# Designing a minibinder for a bacterial HU protein

How can a small protein grip a surface that is mostly hydrocarbon? Nonpolar side chains offer little directional chemistry, so a partner must match their shapes while satisfying any polar groups it buries. The site here, on an HU family DNA-binding protein from *Parabacteroides goldsteinii*, poses this problem across helices, strands and loops.

All structures are modelled, and every effect on binding is judged by computation from the predicted interface, without measurement.

Target sequence: MEKKKNLVSEISDMSGVSQKYVKAVIAALPVAIKNQLNENEKLNILGFGAFKKVHNGPVERRNPATGEKFISEEKDVLKFKASPTFSF

Starting binder, 91 residues: SDDDDEDNKEVLKVLKALAQELPEKVFEVDPKDKEKRRKITKEVIEKYLKKAENEKAKEILKYFLKDAKKGYAFPIIFLNILIAIAILASS

Predicted structure:
């Protein structure tokens, strides 16, 4: 019976790496990427794209409903830009 | 060209071997010991670079090693290796 491949299975077949190790790496990536961006603010993955941590605020802003000014919360956000070579 | 196709086949063989060995060595180390995992990652890549004969394989292995020396964590290095394999396999 033929099964549709998921991401783990596809990577395993393509690379020859066991699904056990592929799963472990995929599970670690969100934390690993966050930690790298906290250290260096940018992370390039060749052929895929670049992650960037961007610091927003605090800045003076205006409530569009009332016109009253306030200071936006300081926060870091994730941005991603796909590589120009990553296409469908 | 025929030379480019042979290079790509050789690079693919090297990267698949690296991708199979690297997680085996790294996952032997406690995940809390991130410094040792980075050291093992560098050492395995250096091993493959030292024995590589194909110039294109050397170039891409040097690229991975540069990232490892910058302190990139193993999962990120491994993702880069997998992506390189996917690109070469699709060409």
């Amino acid at each position: 019976m033929e099964k549709k491949k998921n991401l783990v299975s596809e990577i395993s077949d393509m690379s020859g790496v066991s699904q056990k190790y592929v799963k472990a790496v995929i599970a670690a990536l969100p934390v690993a990427i966050k930690n790298q961006l906290n250290e260096n603010e940018k992370l390039n993955i060749l052929g895929f794209g670049a992650f960037k941590k961007v610091h927003n605020g605090p800045v003076e802003r205006r409530n569009p409903a009332t016109g009253e000014k306030f200071i936006s919360e300081e926060k870091d956000v994730l941005k991603f830009k796909a590589s120009p070579t990553f296409s469908f | 060209s025929d030379d480019d196709d042979e290079d790509n086949k050789e690079v693919l063989k090297v990267l698949k071997a690296l991708a199979q060995e690297l997680p085996e060595k790294v996952f032997e180390v406690d995940p809390k010991d991130k410094e040792k995992r980075r050291k093992i990652t560098k050492e395995v890549i250096e091993k493959y670079l030292k024995k590589a004969e194909n110039e294109k394989a050397k170039e891409i292995l040097k690229y991975f090693l540069k990232d490892a020396k910058k302190g990139y964590a193993f999962p990120i290095i491994f993702l880069n290796i997998l992506i390189a394999i996917a690109i070469l396999a699709s060409s």

Mutations are always in the binder, and target residues are identified as such. Each variant is built on and compared with the baseline, the best design so far.

## Lys16Arg/Glu24Pro

What does Lys16Arg/Glu24Pro, in helix 1, do to the starting design? Predicted affinity increases greatly, and this becomes the baseline. Lys16 only grazes the target, whereas Arg16 rests against target Ser15 and hydrogen-bonds to the backbone of target Met14, a natural role for a guanidinium group. Pro24 keeps the contact with target Tyr21, offering a nonpolar ring in place of a charge. Binder Gln20 also moves its hydrogen bond from the target backbone at Gly16 to Ser15. Either mutation could drive the gain.

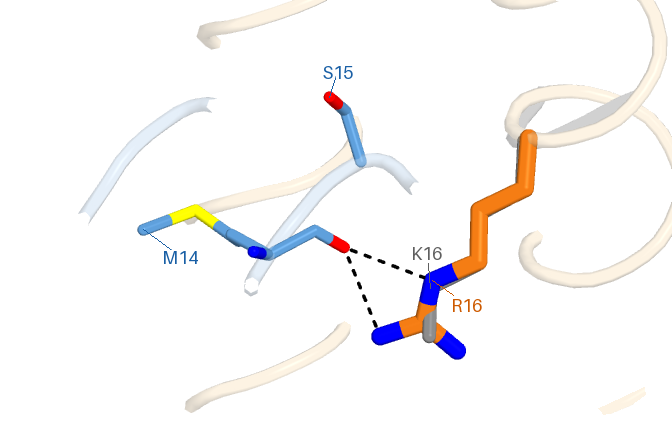
Lys16Arg beside target Met14 and Ser15, with the old side chain gray, the new one orange and target residues blue. Each close-up shows one of several predicted models, with close polar atoms joined by dashes; the description keeps to bonds found in a majority of the models.

## Tyr63Ala/Leu82Phe

How does Tyr63Ala/Leu82Phe, in helices 3 and 4, compare? It outperforms the baseline in silico and replaces it. Ala63 gives up tyrosine's contact with target Leu46, while Phe82 keeps target Ile11 and reaches Met14 too. The broader ring plausibly covers more nonpolar surface, though the two effects cannot be separated.

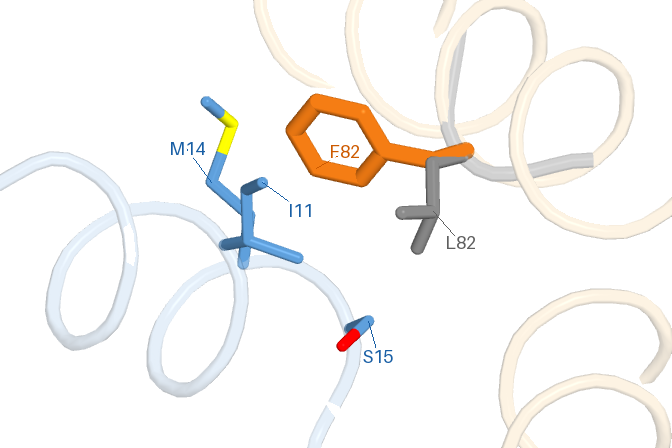
Leu82Phe with target Ile11, Met14 and Ser15.

## Phe27Leu/Pro75Ile

What follows from Phe27Leu/Pro75Ile, in helices 1 and 4? The pair is predicted to be severely damaging. In the baseline, Phe27 covers target Tyr21, Ala24 and Val25, and Pro75 fits against target Ala28, Leu29 and Ala32. The variant cannot be placed reliably, so its contacts are unknown. Both replacements are hydrophobic, suggesting that shape matters at one or both positions.

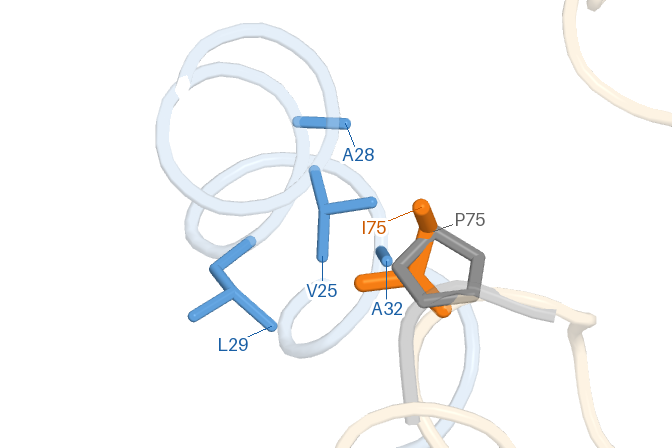
Pro75Ile with target Val25, Ala28, Leu29 and Ala32.

## Tyr72Phe/Pro75Val

Where does Tyr72Phe/Pro75Val, in helix 4 and the loop before it, leave the design? The calculation strongly disfavors it. Phe72, lacking the hydroxyl, retains target Gln36 but loses Leu43. Val75 trades target Ala32 for Val25. Proline's compact ring may suit both the start of this helix and the small target alanines better than a branched side chain does.

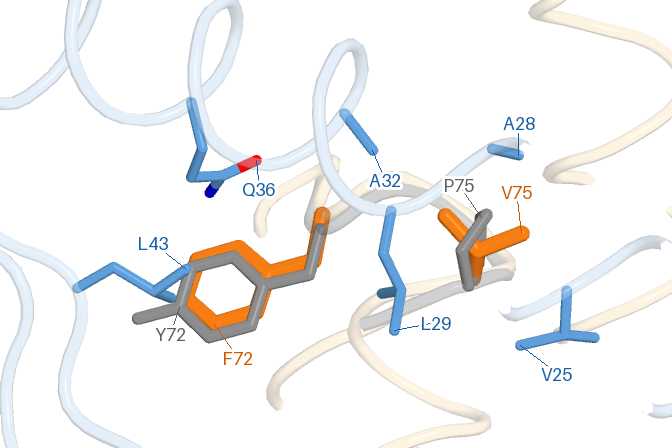
Pro75Val and Tyr72Phe with target Val25, Ala28, Leu29, Ala32, Gln36 and Leu43.

## Pro24Ile/Phe82Ile

What happens with isoleucine in helices 1 and 4, as Pro24Ile/Phe82Ile? Predicted affinity decreases sharply. Pro24 lies against target Tyr21 and Phe82 against target Ile11 and Met14, but the variant has no dependable modelled arrangement. Isoleucine may be a poor substitute for either ring.

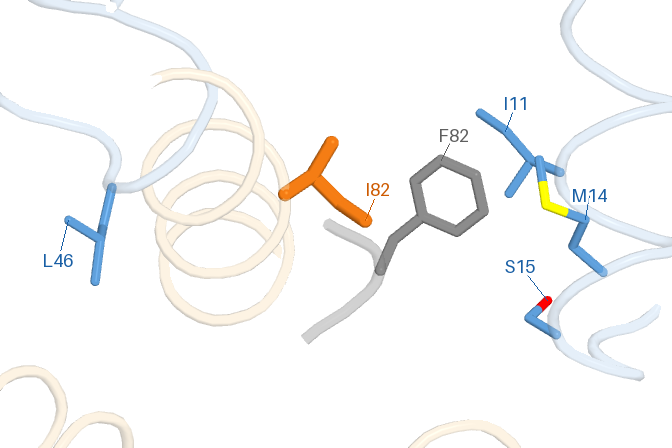
Phe82Ile, laid onto the baseline's pose, with target Ile11, Met14, Ser15 and Leu46.

## Pro23Gln/Tyr72Trp

How does Pro23Gln/Tyr72Trp, in helix 1 and the loop, fare? It underperforms badly in silico. Gln23 keeps target Tyr21, hydrogen-bonds to its backbone and reaches target Val17. Trp72 holds target Leu43 but loses Gln36, and binder Phe82 slides from target Met14 to Ser15. The extra hydrogen bond may not repay the loss of proline's rigidity or the cost of a bulkier loop residue.

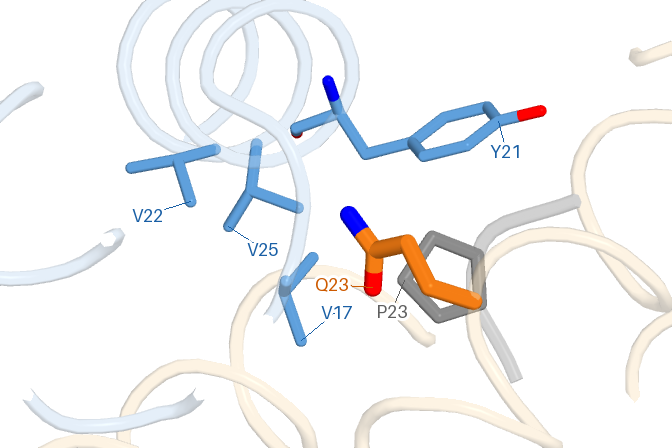
Pro23Gln with target Val17, Tyr21, Val22 and Val25.

## Ala73Val/Ile83Leu

What is the effect of Ala73Val/Ile83Leu, in the loop and helix 4? It is expected to hurt binding. Position 73 only brushes target Ala32 in either form. Ile83 sits against target Gly47, whereas Leu83, branching farther from the backbone, meets target Phe48. These small differences do not clearly explain the decline.

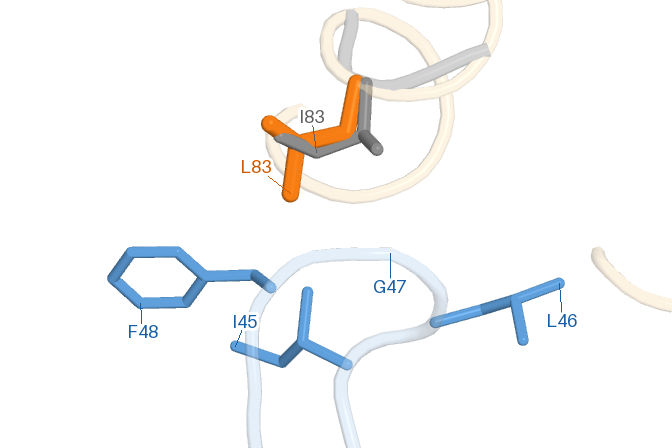
Ile83Leu with target Ile45, Leu46, Gly47 and Phe48.

## Pro24Arg/Phe82Leu

What does the calculation make of Pro24Arg/Phe82Leu, in helices 1 and 4? The variant is heavily disfavored. Arg24 still touches target Tyr21, while Leu82 keeps target Ile11 and loses Met14. Since an earlier baseline accommodates Leu82, the flexible, charged arginine may share responsibility.

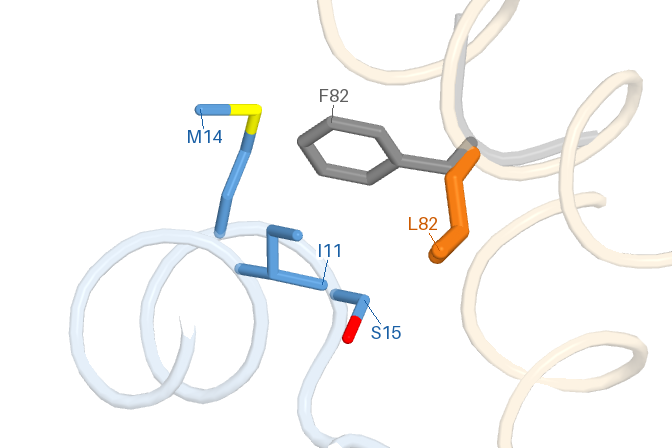
Phe82Leu with target Ile11, Met14 and Ser15.

## Phe74Gly/Leu79Ile

How does helix 4 respond to Phe74Gly/Leu79Ile? Predicted affinity decreases steeply. Gly74 has no side chain to cover target Val25, and Ile79 retains target Leu29 without reaching Ile45. Binder Pro23 and Phe78 also lose target Tyr21 and Val17, respectively, and Phe82 shifts. Thinner packing and glycine's flexibility probably unsettle the interface.

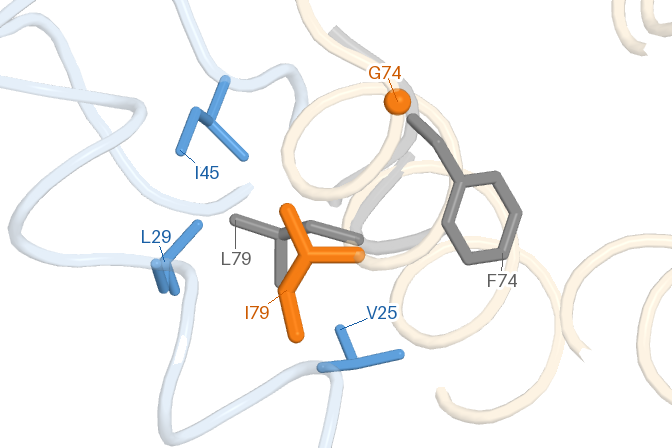
Leu79Ile and Phe74Gly with target Val25, Leu29 and Ile45.

## Pro23Ala/Phe78Leu

What comes of the smaller side chains in Pro23Ala/Phe78Leu, in helices 1 and 4? This variant underperforms in silico. Ala23 preserves the contact with target Tyr21, while Leu78 keeps target Val25 but loses Val17. Binder Phe82 moves toward that valine, and binder Pro75 and Leu79 lose target Leu29 and Ile45, respectively. Loosening along helix 4 may be the cost, whichever mutation causes it.

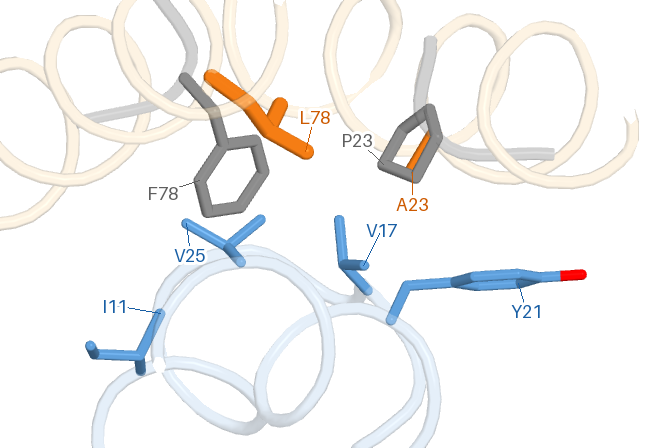
Phe78Leu and Pro23Ala with target Ile11, Val17, Tyr21 and Val25.

## Gln20Asn/Ile85Val

What changes when Gln20Asn/Ile85Val trims a carbon from side chains in helices 1 and 4? The pair is predicted to be damaging. Gln20 hydrogen-bonds to the backbone of target Ser15 and lies along Gly16 and Val17, all of which Asn20 only skims. Position 85 switches from target Ser15 to Met14. Asparagine carries the same amide as glutamine but seems too short to deliver it.

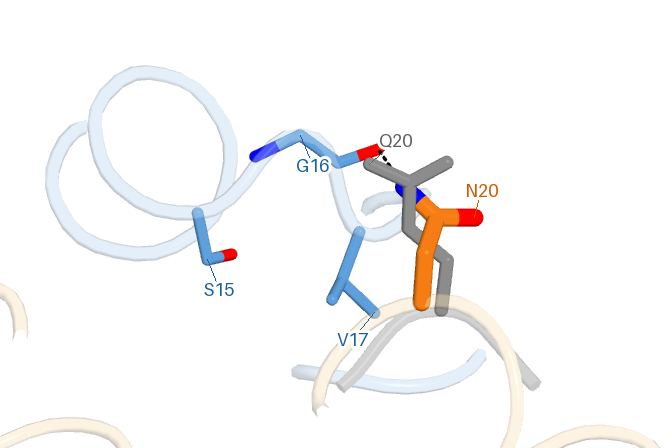
Gln20Asn with target Ser15, Gly16 and Val17.

## Pro23Met/Ile76Leu

How does Pro23Met/Ile76Leu, in helices 1 and 4, affect the complex? The calculation disfavors it. Met23 extends beyond target Tyr21 to Val17 and Val25, and Leu76 preserves isoleucine's contacts with target Ala32, Ile33, Gln36 and Leu43. However, binder Gln20 loses target Val17 and binder Pro75 loses target Leu29. The added reach may come at the expense of neighboring fit.

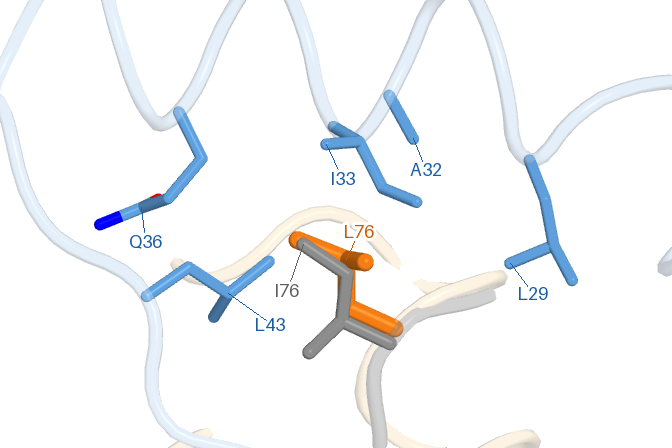
Ile76Leu with target Leu29, Ala32, Ile33, Gln36 and Leu43.

## Phe78Met/Asn80Glu

What does Phe78Met/Asn80Glu do in helix 4? It is predicted to be advantageous and becomes the baseline. Asn80 hardly reaches target Ile45, while the longer Glu80 lies against target Ile45 and Leu46 and hydrogen-bonds to the latter's backbone. Binder Tyr72 gains a hydrogen bond to the backbone of target Asn44. Met78 keeps target Val25 but not Val17, and binder Phe82 exchanges target Met14 for Ser15 and Val25. Satisfying backbone polar groups is a plausible source of the gain.

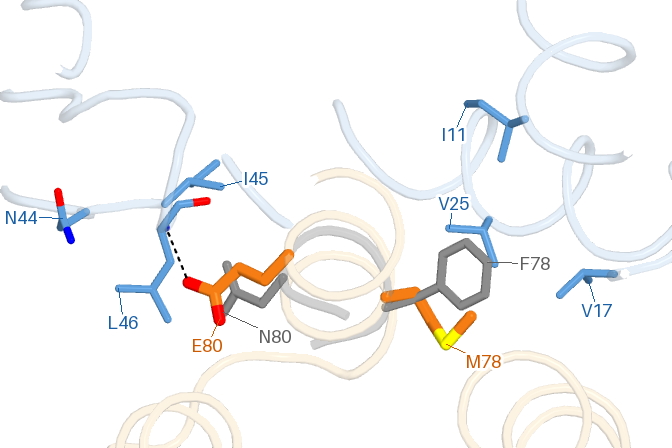
Asn80Glu and Phe78Met with target Ile11, Val17, Val25, Asn44, Ile45 and Leu46.

## Phe64Gln/Glu80Trp

What is the result of Phe64Gln/Glu80Trp, in helices 3 and 4? Predicted affinity decreases. Gln64 loses phenylalanine's faint contact with target Leu46, and Trp80 merely grazes target Ile45. The hydrogen bonds to the target backbone at Leu46 and Asn44 disappear, as does binder Ile83's contact with target Gly47. Aromatic bulk apparently cannot replace a well-placed acceptor.

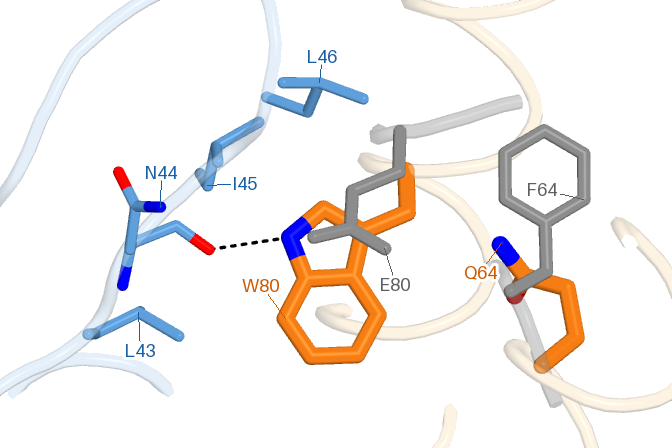
Glu80Trp and Phe64Gln with target Leu43, Asn44, Ile45 and Leu46.

## Pro24Tyr/Ala86His

What do the aromatic rings of Pro24Tyr/Ala86His bring to helices 1 and 4? They are predicted to be tolerated, with little net change, so the baseline stays. Tyr24 touches target Tyr21 more lightly than proline does, and His86 meets target Met14 as alanine does. Proline is thus not indispensable at 24, although opposing effects could be cancelling.

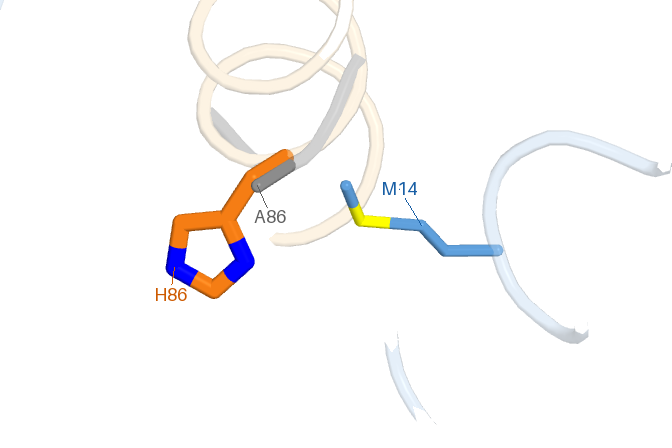
Ala86His with target Met14.

## Arg16Leu/Met78Leu

How does Arg16Leu/Met78Leu, in helices 1 and 4, turn out? It performs about equally in silico, and the baseline is retained. Leu16 keeps target Ser15 but forfeits the hydrogen bond to target Met14, while Leu78 still covers target Val25. Elsewhere, binder Phe64 gains target Leu46 and Phe82 gains target Val17, as contacts with target Val25 thin out. Repacking may compensate, and neither arginine's hydrogen bond nor methionine appears essential.

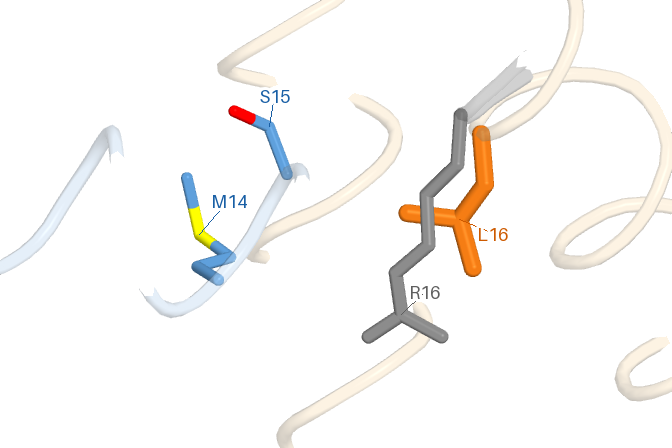
Arg16Leu with target Met14 and Ser15.

## The final design

The best design carries Lys16Arg/Glu24Pro/Tyr63Ala/Phe78Met/Asn80Glu/Leu82Phe. It far outperforms the start in silico, and its interface is modelled with confidence.

Final sequence: SDDDDEDNKEVLKVLRALAQELPPKVFEVDPKDKEKRRKITKEVIEKYLKKAENEKAKEILKAFLKDAKKGYAFPIIMLEIFIAIAILASS

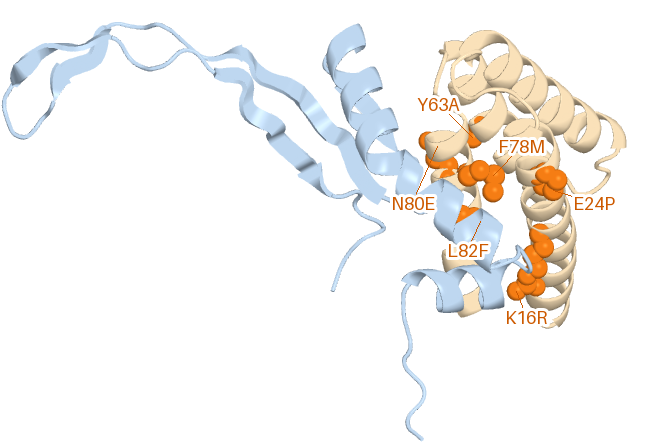
The whole final complex, with the target pale blue, the binder pale orange and side chains that differ from the start as orange spheres.

## What this target wants

The predictions favor closely fitted nonpolar packing, edged with hydrogen bonds to the target backbone. Because mutations come in pairs, individual preferences remain inferences.

Binder helix 4 carries the core: Phe74 over target Val25, compact Pro75 against target Ala28, Leu29 and Ala32, branched Ile76, Leu79 and Ile83 reaching toward the target's strands, and aromatic Phe82 at target Ile11. In helix 1, the rings of Pro23 and Phe27 meet target Tyr21. At the edges, the calculation favors polar side chains with enough reach: binder Gln20, Tyr72 and Glu80 bond to the target backbone at Ser15, Asn44 and Leu46, respectively.

There appears to be latitude for leucine at binder positions 16 and 78, tyrosine at 24 and histidine at 86. The predictions argue against replacing Pro23 or Pro75, shrinking Phe27, Phe74 or Phe82, shortening Gln20, putting tryptophan at 72 or 80, or assuming that leucine and isoleucine are interchangeable.